# Fitting a nanobody to an alcohol dehydrogenase

How does a binder cover greasy side chains without stranding the charged groups beside them? This site on alcohol dehydrogenase from Rhodococcus sp. WAY2 mixes leucines with acidic and basic residues, which resist losing their water unless offered a polar partner.

Target sequence: MYLDRDAMVHKVPDGVLLAEAALLNPLASAIEWSVLVPETRMGADVVVLGAGQRGLLCVAALREAGAGTIVVTGLRRDAHKLEVALKLGADRVVCVEDEDVFDAVSDATGGTMADVVIDVTPNATQPIVDAIRVVKRGGTIILAGVKWGKEVPGFVSDQLVIRHITMRGVQAASSDSFAMAMRVLERGRHPLHLLHSHSFPLDRAADAIRTLSGELDDGTPAISVTINPSMEVRA

Starting nanobody: QVQLQESGGGLVQPGGSLRLSCAASGDVLSIFAVGWYRQSPGKQRELVATINNKGGKFHVYSVKGRFTISRENAKNAWYLQMNSLKPEDTGVYYCHAFDNDSRDSWGQGTQVTVSS

The predicted pose of the binder on its target:
């Protein structure tokens, strides 16, 4: 055993649930995209385009960083994800099929619009056009969602020139973002367990542990059942 | 821990209005978000609307423009104003609180019946 290899082993902080530790990589990306690359300041108004895993993790990262107004967009089929965005601390959620995104962001920001806009939508090109509409003069747009070679209809580059908009592509997380993500998980201030879409073993464990902290004294049998997928309950 | 009590349900004709109330007691400062859910016979509970402690709101499409969730901070109370009620809005309406410890607290439910 070499000390250098053991020194490179990253310890999951005590108190971090196993399901939340699986979020380390996507949380590091969200911190990189929403906080570090755009240099998001305390009190900044931010729009997150897309309510998928990475978009929801951007909400948590932005709350940790002390952002001001956070607006999250999604589609009608994203209703539950938009509810999760509110539980993570978004100030406004927008179904873009039901209301105009410019009007919603203007209302949420008192007319000042977004300092930072982050697009995390896969495939869809309209969010890039929406980002230009809702970013303030001199603001920053982060492009994280891949469009698979599609051209962006309605993109008007003069808007970037006239309004001094920065548009920047991002992909990988940095070592700094990983270190920050580990600290966020260790502090446990964000209900990241809400992000599980395939929850049976790990969500049940997380829910059971939280139930146990309040109800274990009444002998909840489901806990003794939950974590061995190849075996019956080990009482 | 948080206890929730719904009120304001009842029988109403199509096109009518009701205002549901959810009063919270116990550790009310721990409440981060409140939602209204409804359940028709034989169906799963479905989200109707939610509001967080920052005032962010979401209404599902089927009620948008007709229902409004709101919060009265001084009373630790949440409301669902239901206008232009339709027979398909019939069901048991539950208040749900999400707290800082990520616990789900549910009220007992209040029946809403929209019948011509």
């Amino acid at each position: 055993m070499y000390l250098d290899r053991d020194a490179m082993v990253h310890k999951v902080p005590d108190g971090v649930l196993l399901a939340e530790a699986a979020l380390l990589n996507p949380l590091a990306s969200a911190i990189e995209w929403s906080v570090l690359v755009p240099e998001t300041r305390m009190g900044a108004d931010v729009v997150v385009l897309g309510a998928g895993q990475r978009g929801l993790l951007c909400v948590a990262a932005l709350r940790e960083a002390g952002a001001g107004t956070i607006v999250v967009t999604g589609l009608r089929r994203d209703a539950h994800k938009l509810e999760v965005a509110l539980k993570l601390g978004a100030d406004r959620v927008v179904c873009v099929e039901d209301e105009d995104v410019f009007d919603a962001v203007s209302d949420a920001t008192g007319g000042t619009m977004a300092d930072v806009v982050i697009d995390v939508t896969p495939n869809a090109t309209q969010p890039i056009v929406d980002a230009i509409r809702v970013v303030k003069r001199g603001g920053t747009i982060i492009l994280a969602g891949v469009k698979w070679g599609k051209e962006v209809p309605g993109f008007v580059s003069d808007q970037l020139v006239i309004r001094h908009i920065t548009m920047r592509g991002v992909q990988a997380a940095s070592s700094d973002s990983f270190a920050m993500a580990m600290r966020v998980l260790e502090r446990g201030r964000h209900p990241l367990h809400l992000l599980h879409s395939h929850s049976f073993p790990l969500d049940r464990a997380a829910d059971a542990i939280r139930t146990l902290s309040g109800e274990l004294d009444d002998g909840t049998p489901a806990i003794s059942v939950t974590i061995n997928p190849s075996m019956e309950v080990r009482a | 821990q948080v206890q929730l009590q719904e009120s304001g349900g009842g029988l109403v004709q199509p096109g009518g209005s009701l205002r549901l109330s959810c009063a919270a007691s116990g550790d009310v400062l721990s409440i981060f978000a409140v939602g209204w859910y409804r359940q028709s016979p034989g169906k799963q509970r479905e989200l109707v609307a939610t509001i967080n402690n920052k005032g962010g709101k979401f209404h599902v499409y089927s009620v948008k423009g007709r229902f409004t969730i709101s919060r009265e901070n001084a009373k630790n109370a949440w409301y669902l104003q239901m206008n232009s009620l339709k027979p398909e809005d019939t069901g048991v309406y539950y208040c749900h609180a999400f707290d800082n410890d990520s616990r789900d607290s549910w009220g007992q439910g209040t029946q809403v019946t929209v019948s011509s």

Every structure, gain and loss described here is a computational estimate, not a measurement. Each candidate modifies the current lead, the best design so far. Numbering is sequential along each chain, not by antibody convention.

## K to N at position 54, K to L at position 57

Problem: In the binder's CDR2 loop, K54 lies against the target's like-charged R63, while K57 grazes target L86 and V93. Do these replacements leave predicted binding better or worse?

Solution: Much worse, with no reliable placement on the target. Easing charge repulsion is evidently not enough, though neither replacement can be blamed alone.

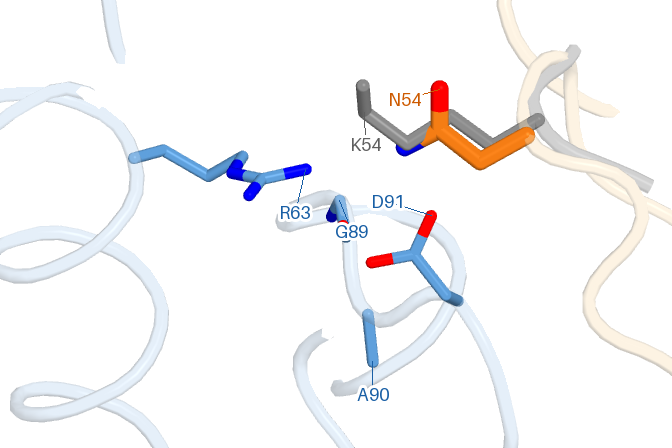
K to N at position 54, overlaid on the earlier pose near R63 and D91, with the old side chain gray, the new orange and target residues blue. Throughout, dashed lines are the polar contacts of just the one model drawn; the text goes by what most predictions agree on, which may be fewer bonds.

## F to M at position 58

Problem: F58 in CDR2 rests on the target's nonpolar A79, L82 and V93. What does methionine do to predicted affinity?

Solution: It reduces it sharply, and no dependable complex emerges. A flexible, unbranched chain may cover this patch less firmly.

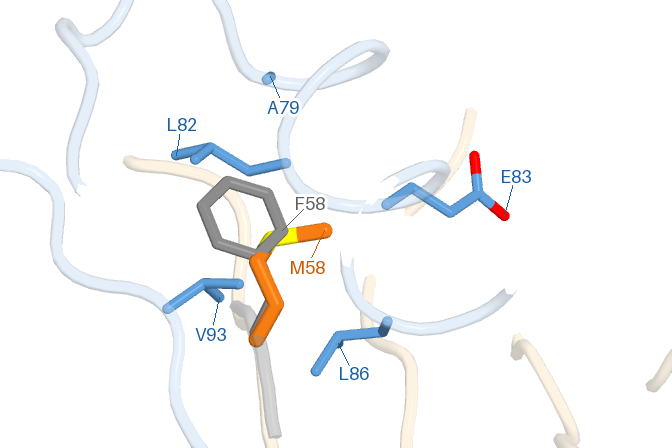
F to M at position 58, overlaid on the earlier pose near target A79, L82 and V93.

## T to Y at position 50, K to L at position 57

Problem: In CDR2, T50 meets target E83 and L86, and K57 skims L86 and V93. Is this candidate expected to bind worse than the current lead?

Solution: Yes, far worse, and its placement is uncertain. Tyrosine may crowd the target helix, but leucine at 57 could also be responsible.

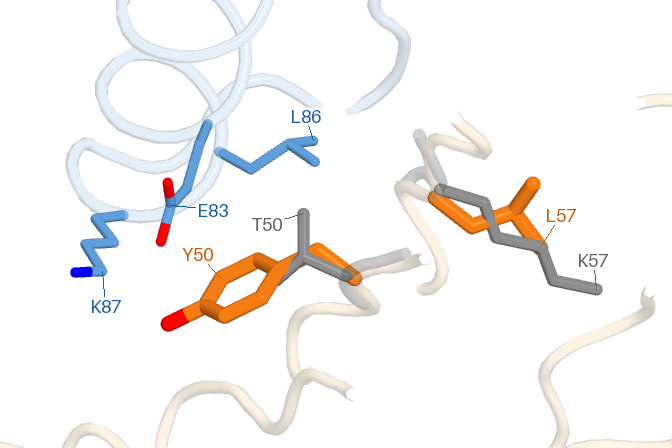
T to Y at position 50 and K to L at position 57, with target E83, L86 and K87.

## F to Y at position 98

Problem: F98 in CDR3 touches target K87, P191 and L194. Explain what tyrosine does to binding.

Solution: It greatly impairs predicted binding, leaving no trustworthy pose. The added hydroxyl may be buried without a partner.

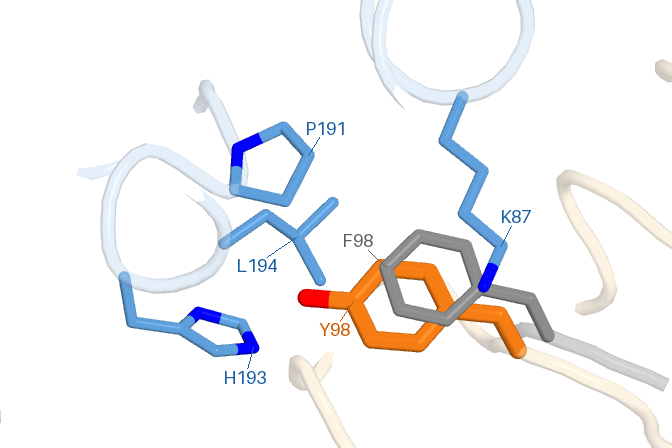
F to Y at position 98, with target K87, P191 and L194.

## F to L at position 58, D to R at position 101

Problem: Binder F58 covers target A79, L82 and V93, while D101 in CDR3 has no lasting contact. Tell me whether this pair makes predicted binding better or worse.

Solution: Better, and both carry forward. L58 meets target L82, E83 and V93, while R101 finds no steady partner. Branched leucine may fit where methionine does not, although the charge reversal could contribute indirectly.

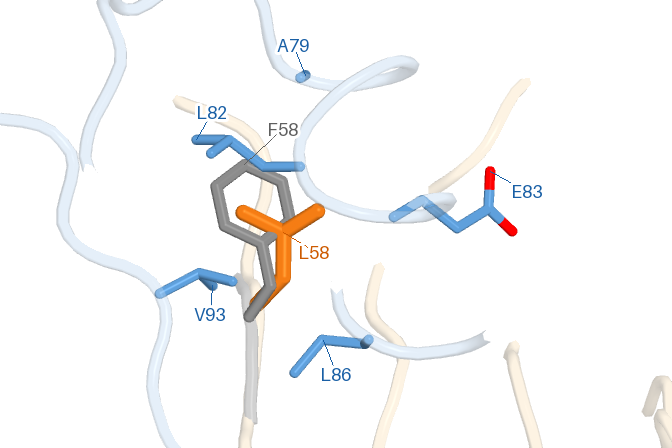
F to L at position 58, with target L82, E83 and V93.

## A to E at position 33

Problem: A33 in CDR1 just brushes target K87. Excuse the basic question, but what does glutamate do to affinity?

Solution: Predicted affinity falls steeply, and the binder has no clear placement. Despite the nearby positive charge, there may be too little room for glutamate.

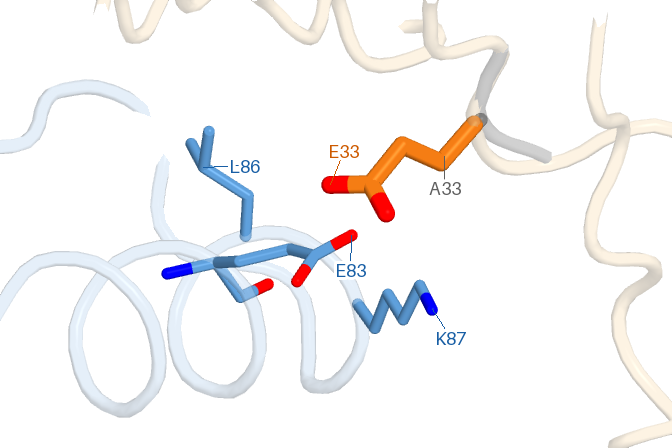
A to E at position 33, overlaid on the earlier pose near target E83 and K87.

## F to I at position 32, N to V at position 52, F to E at position 98

Problem: F32 in CDR1 touches target K87 and G89, and N52 in CDR2 hydrogen-bonds to the target backbone at L86 and A90. Binder F98 covers K87, P191 and L194. Is this candidate a worse binder than the current lead?

Solution: Yes, it is predicted to be much worse, with no settled pose. Valine's side chain cannot make asparagine's hydrogen bonds, a plausible cause that is not tested alone.

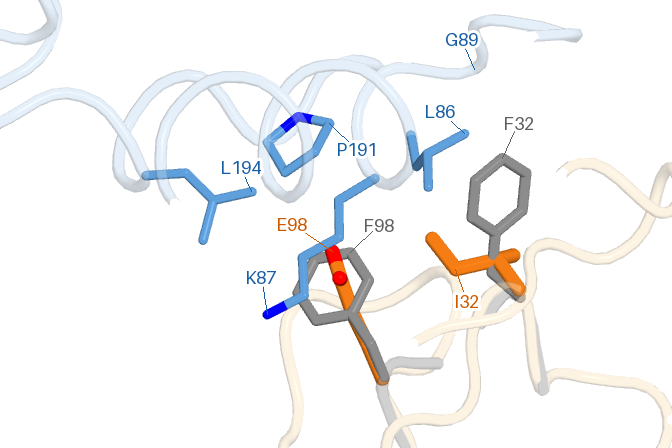
F to E at position 98 and F to I at position 32, overlaid on the earlier pose near target K87 and P191.

## F to Q at position 32, L to M at position 58, F to M at position 98

Problem: Binder F32 and F98 both contact target K87, and binder L58 sits against L82, E83 and V93. Explain how replacing all three affects binding.

Solution: Modelled binding suffers badly, and the new contacts cannot be trusted. Three flexible chains may define the surface poorly, and methionine at 58 is already unfavorable in the starting design.

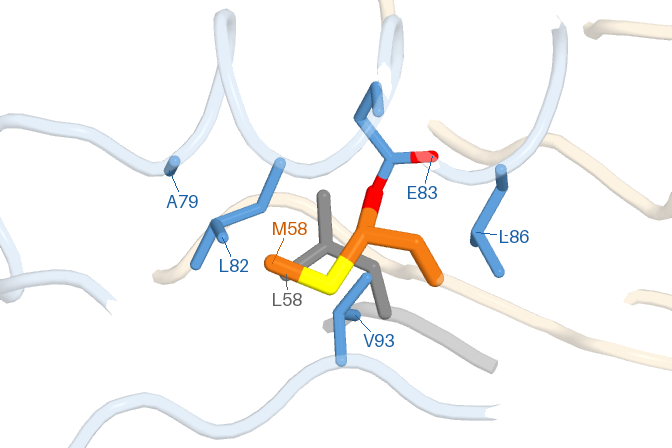
L to M at position 58, with target L82, E83 and V93.

## F to L at position 32, T to I at position 50, F to E at position 98

Problem: Binder F32 touches target K87 and G89, T50 touches target E83 and L86, and F98 touches target K87, P191 and L194. Is predicted binding better or worse after these replacements?

Solution: Better, so all three join the current lead. E98 forms a salt bridge with target K87 and still touches L194. L32 meets target P191, and I50 lies against target E83 and K87.

Elsewhere, binder A33 settles against K87, framework Y37 hydrogen-bonds to it, and binder S102 hydrogen-bonds to target H193. Framework K64 loses its packing with target D98. Enclosing K87's hydrocarbon stem while pairing its charged tip may explain the gain, but no single replacement earns the credit.

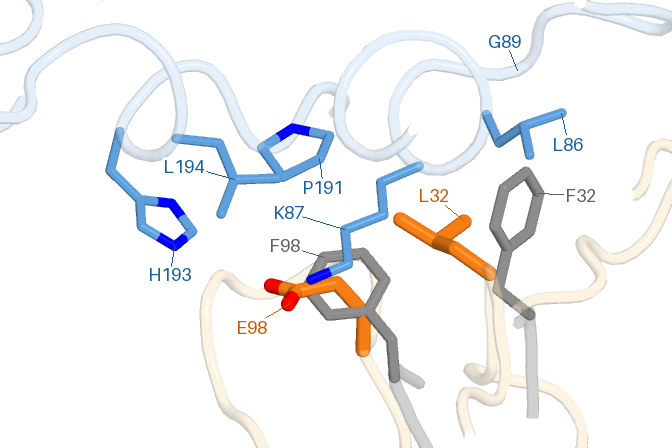
F to E at position 98 and F to L at position 32, with target K87, P191 and L194.

## K to V at position 54

Problem: Binder K54 now touches target G89 and D91 as well as R63. What does valine do to predicted affinity?

Solution: It reduces it greatly. V54 touches only D91, and binder K64 loses a salt bridge to target D98, although binder E98 gains a hydrogen bond to H193. Valine is probably too short to span this patch, and it offers D91 no opposite charge.

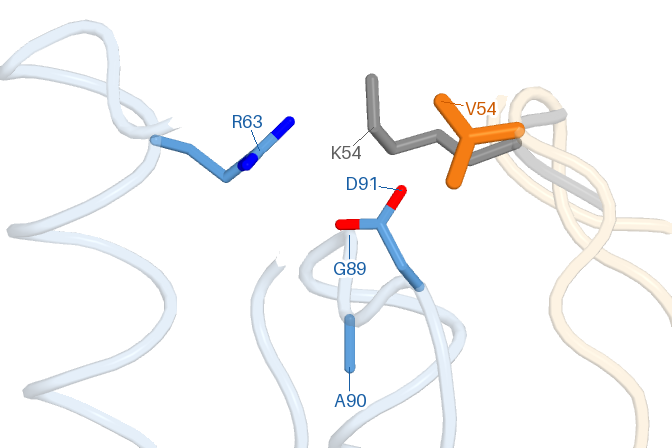
K to V at position 54, with target R63, G89 and D91.

## K to R at position 54

Problem: Binder K54 contacts both positive R63 and negative D91 on the target. Is the arginine candidate worse at binding?

Solution: No, it is predicted to be better and becomes the current lead. R54 keeps the contacts with R63, G89 and D91 and adds a salt bridge to D91. Its broad charged tip likely pairs well enough to outweigh repulsion from R63.

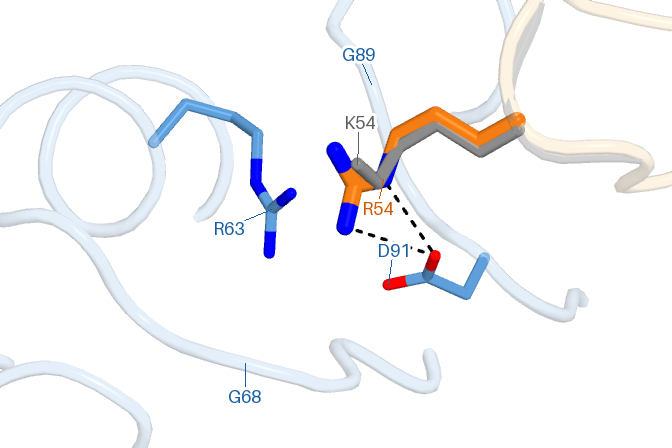
K to R at position 54, with target R63, G89 and D91.

## L to M at position 32, G to L at position 56

Problem: Binder L32 rests on target P191, while G56 in CDR2 lightly touches L86 and D91. Explain what these replacements do to binding.

Solution: They severely impair predicted binding, and no convincing complex forms. Leucine may not fit in glycine's place, though methionine could share the blame.

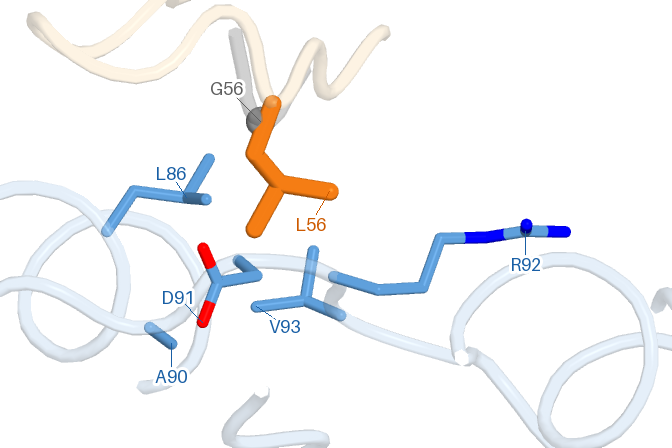
G to L at position 56, overlaid on the earlier pose near target L86 and D91.

## G to F at position 56

Problem: Binder G56 makes only glancing contact with target L86 and D91. Tell me whether phenylalanine alone leaves predicted binding better or worse.

Solution: Far worse, with the pose unresolved. The loop may need glycine's small size or its unusual backbone freedom.

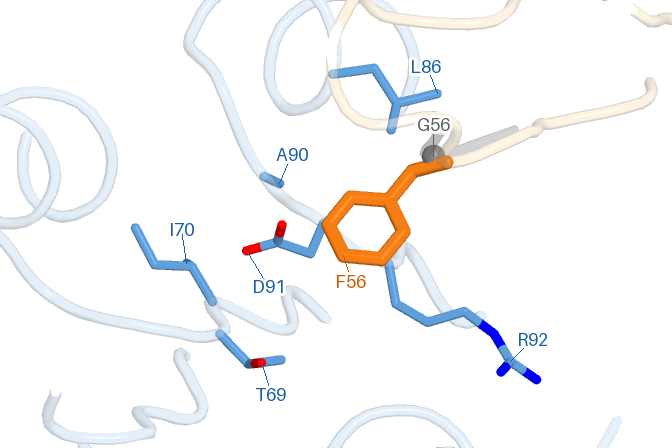
G to F at position 56, overlaid on the earlier pose near target L86, D91 and R92.

## L to I at position 32, I to T at position 50, S to G at position 102

Problem: Binder L32 meets target P191, I50 meets target E83 and K87, and S102 in CDR3 hydrogen-bonds to H193. What do these replacements do to affinity?

Solution: They lower computed affinity substantially. I32 shifts to K87, T50 retains only E83, and G102 loses the hydrogen bond. Binder R54 also stops packing against target R63. Several losses probably add up.

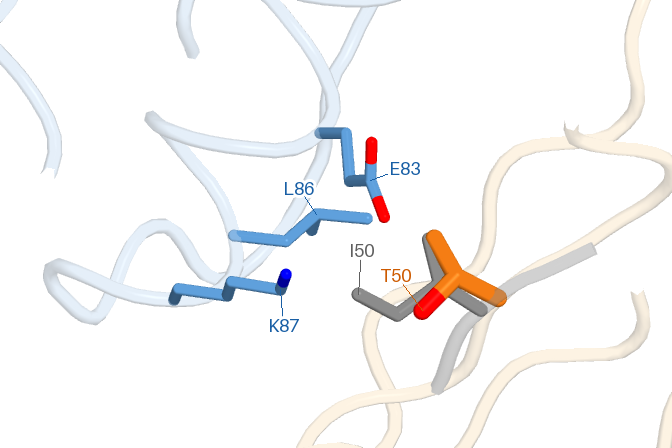
I to T at position 50, with target E83, L86 and K87.

## R to S at position 54

Problem: Binder R54 touches target R63 and G89 and forms a salt bridge with D91. Is serine expected to bind worse than the current lead?

Solution: Yes, much worse. S54 hydrogen-bonds to D91 but gives up the salt bridge and packing. Reach and positive charge seem to matter more than avoiding R63.

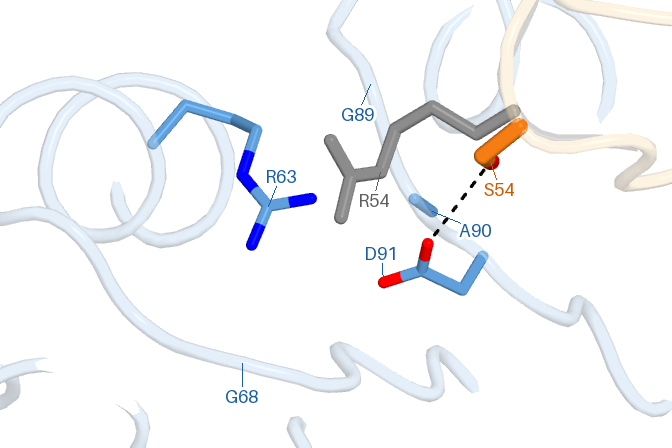
R to S at position 54, with target R63, G89 and D91.

## What this target wants from a binder

The best design is the candidate that introduces R54. It also carries L32, I50, L58, E98 and R101, ranks far above the start and has a confidently predicted interface.

Final sequence: QVQLQESGGGLVQPGGSLRLSCAASGDVLSILAVGWYRQSPGKQRELVAIINNRGGKLHVYSVKGRFTISRENAKNAWYLQMNSLKPEDTGVYYCHAEDNRSRDSWGQGTQVTVSS

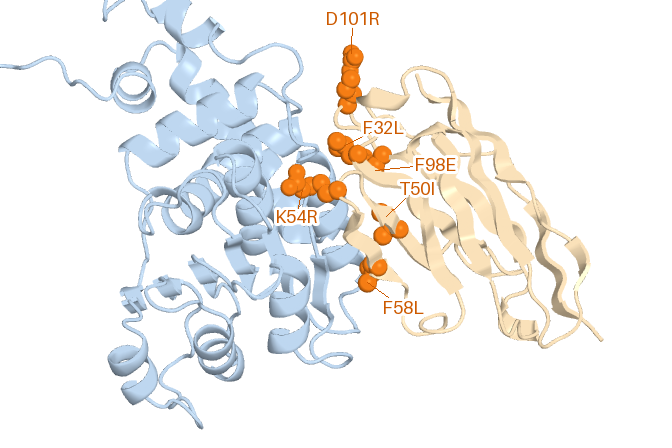
The final complex, with the target pale blue, the binder pale orange and side chains that differ from the start as orange spheres.

The predictions favor complementary charges set among nonpolar contacts: glutamate at binder position 98 for target K87, and arginine at 54 for target D91. The favored packing combines leucine at 32 on P191, isoleucine at 50 on E83 and K87, and leucine at 58 on L82 and V93. Of these gains, only arginine's is isolated.

Hydrogen bonds complete the modelled interface: binder Y37 to target E83 and K87, N52 to the target backbone at L86 and A90, N100 to that of R189, and S102 to target H193. Framework L47 and Y61 add packing.

The predictions disfavor short side chains at 54, methionine at 58, glutamate at 33, bulk at 56 and, in the starting design, tyrosine at 98.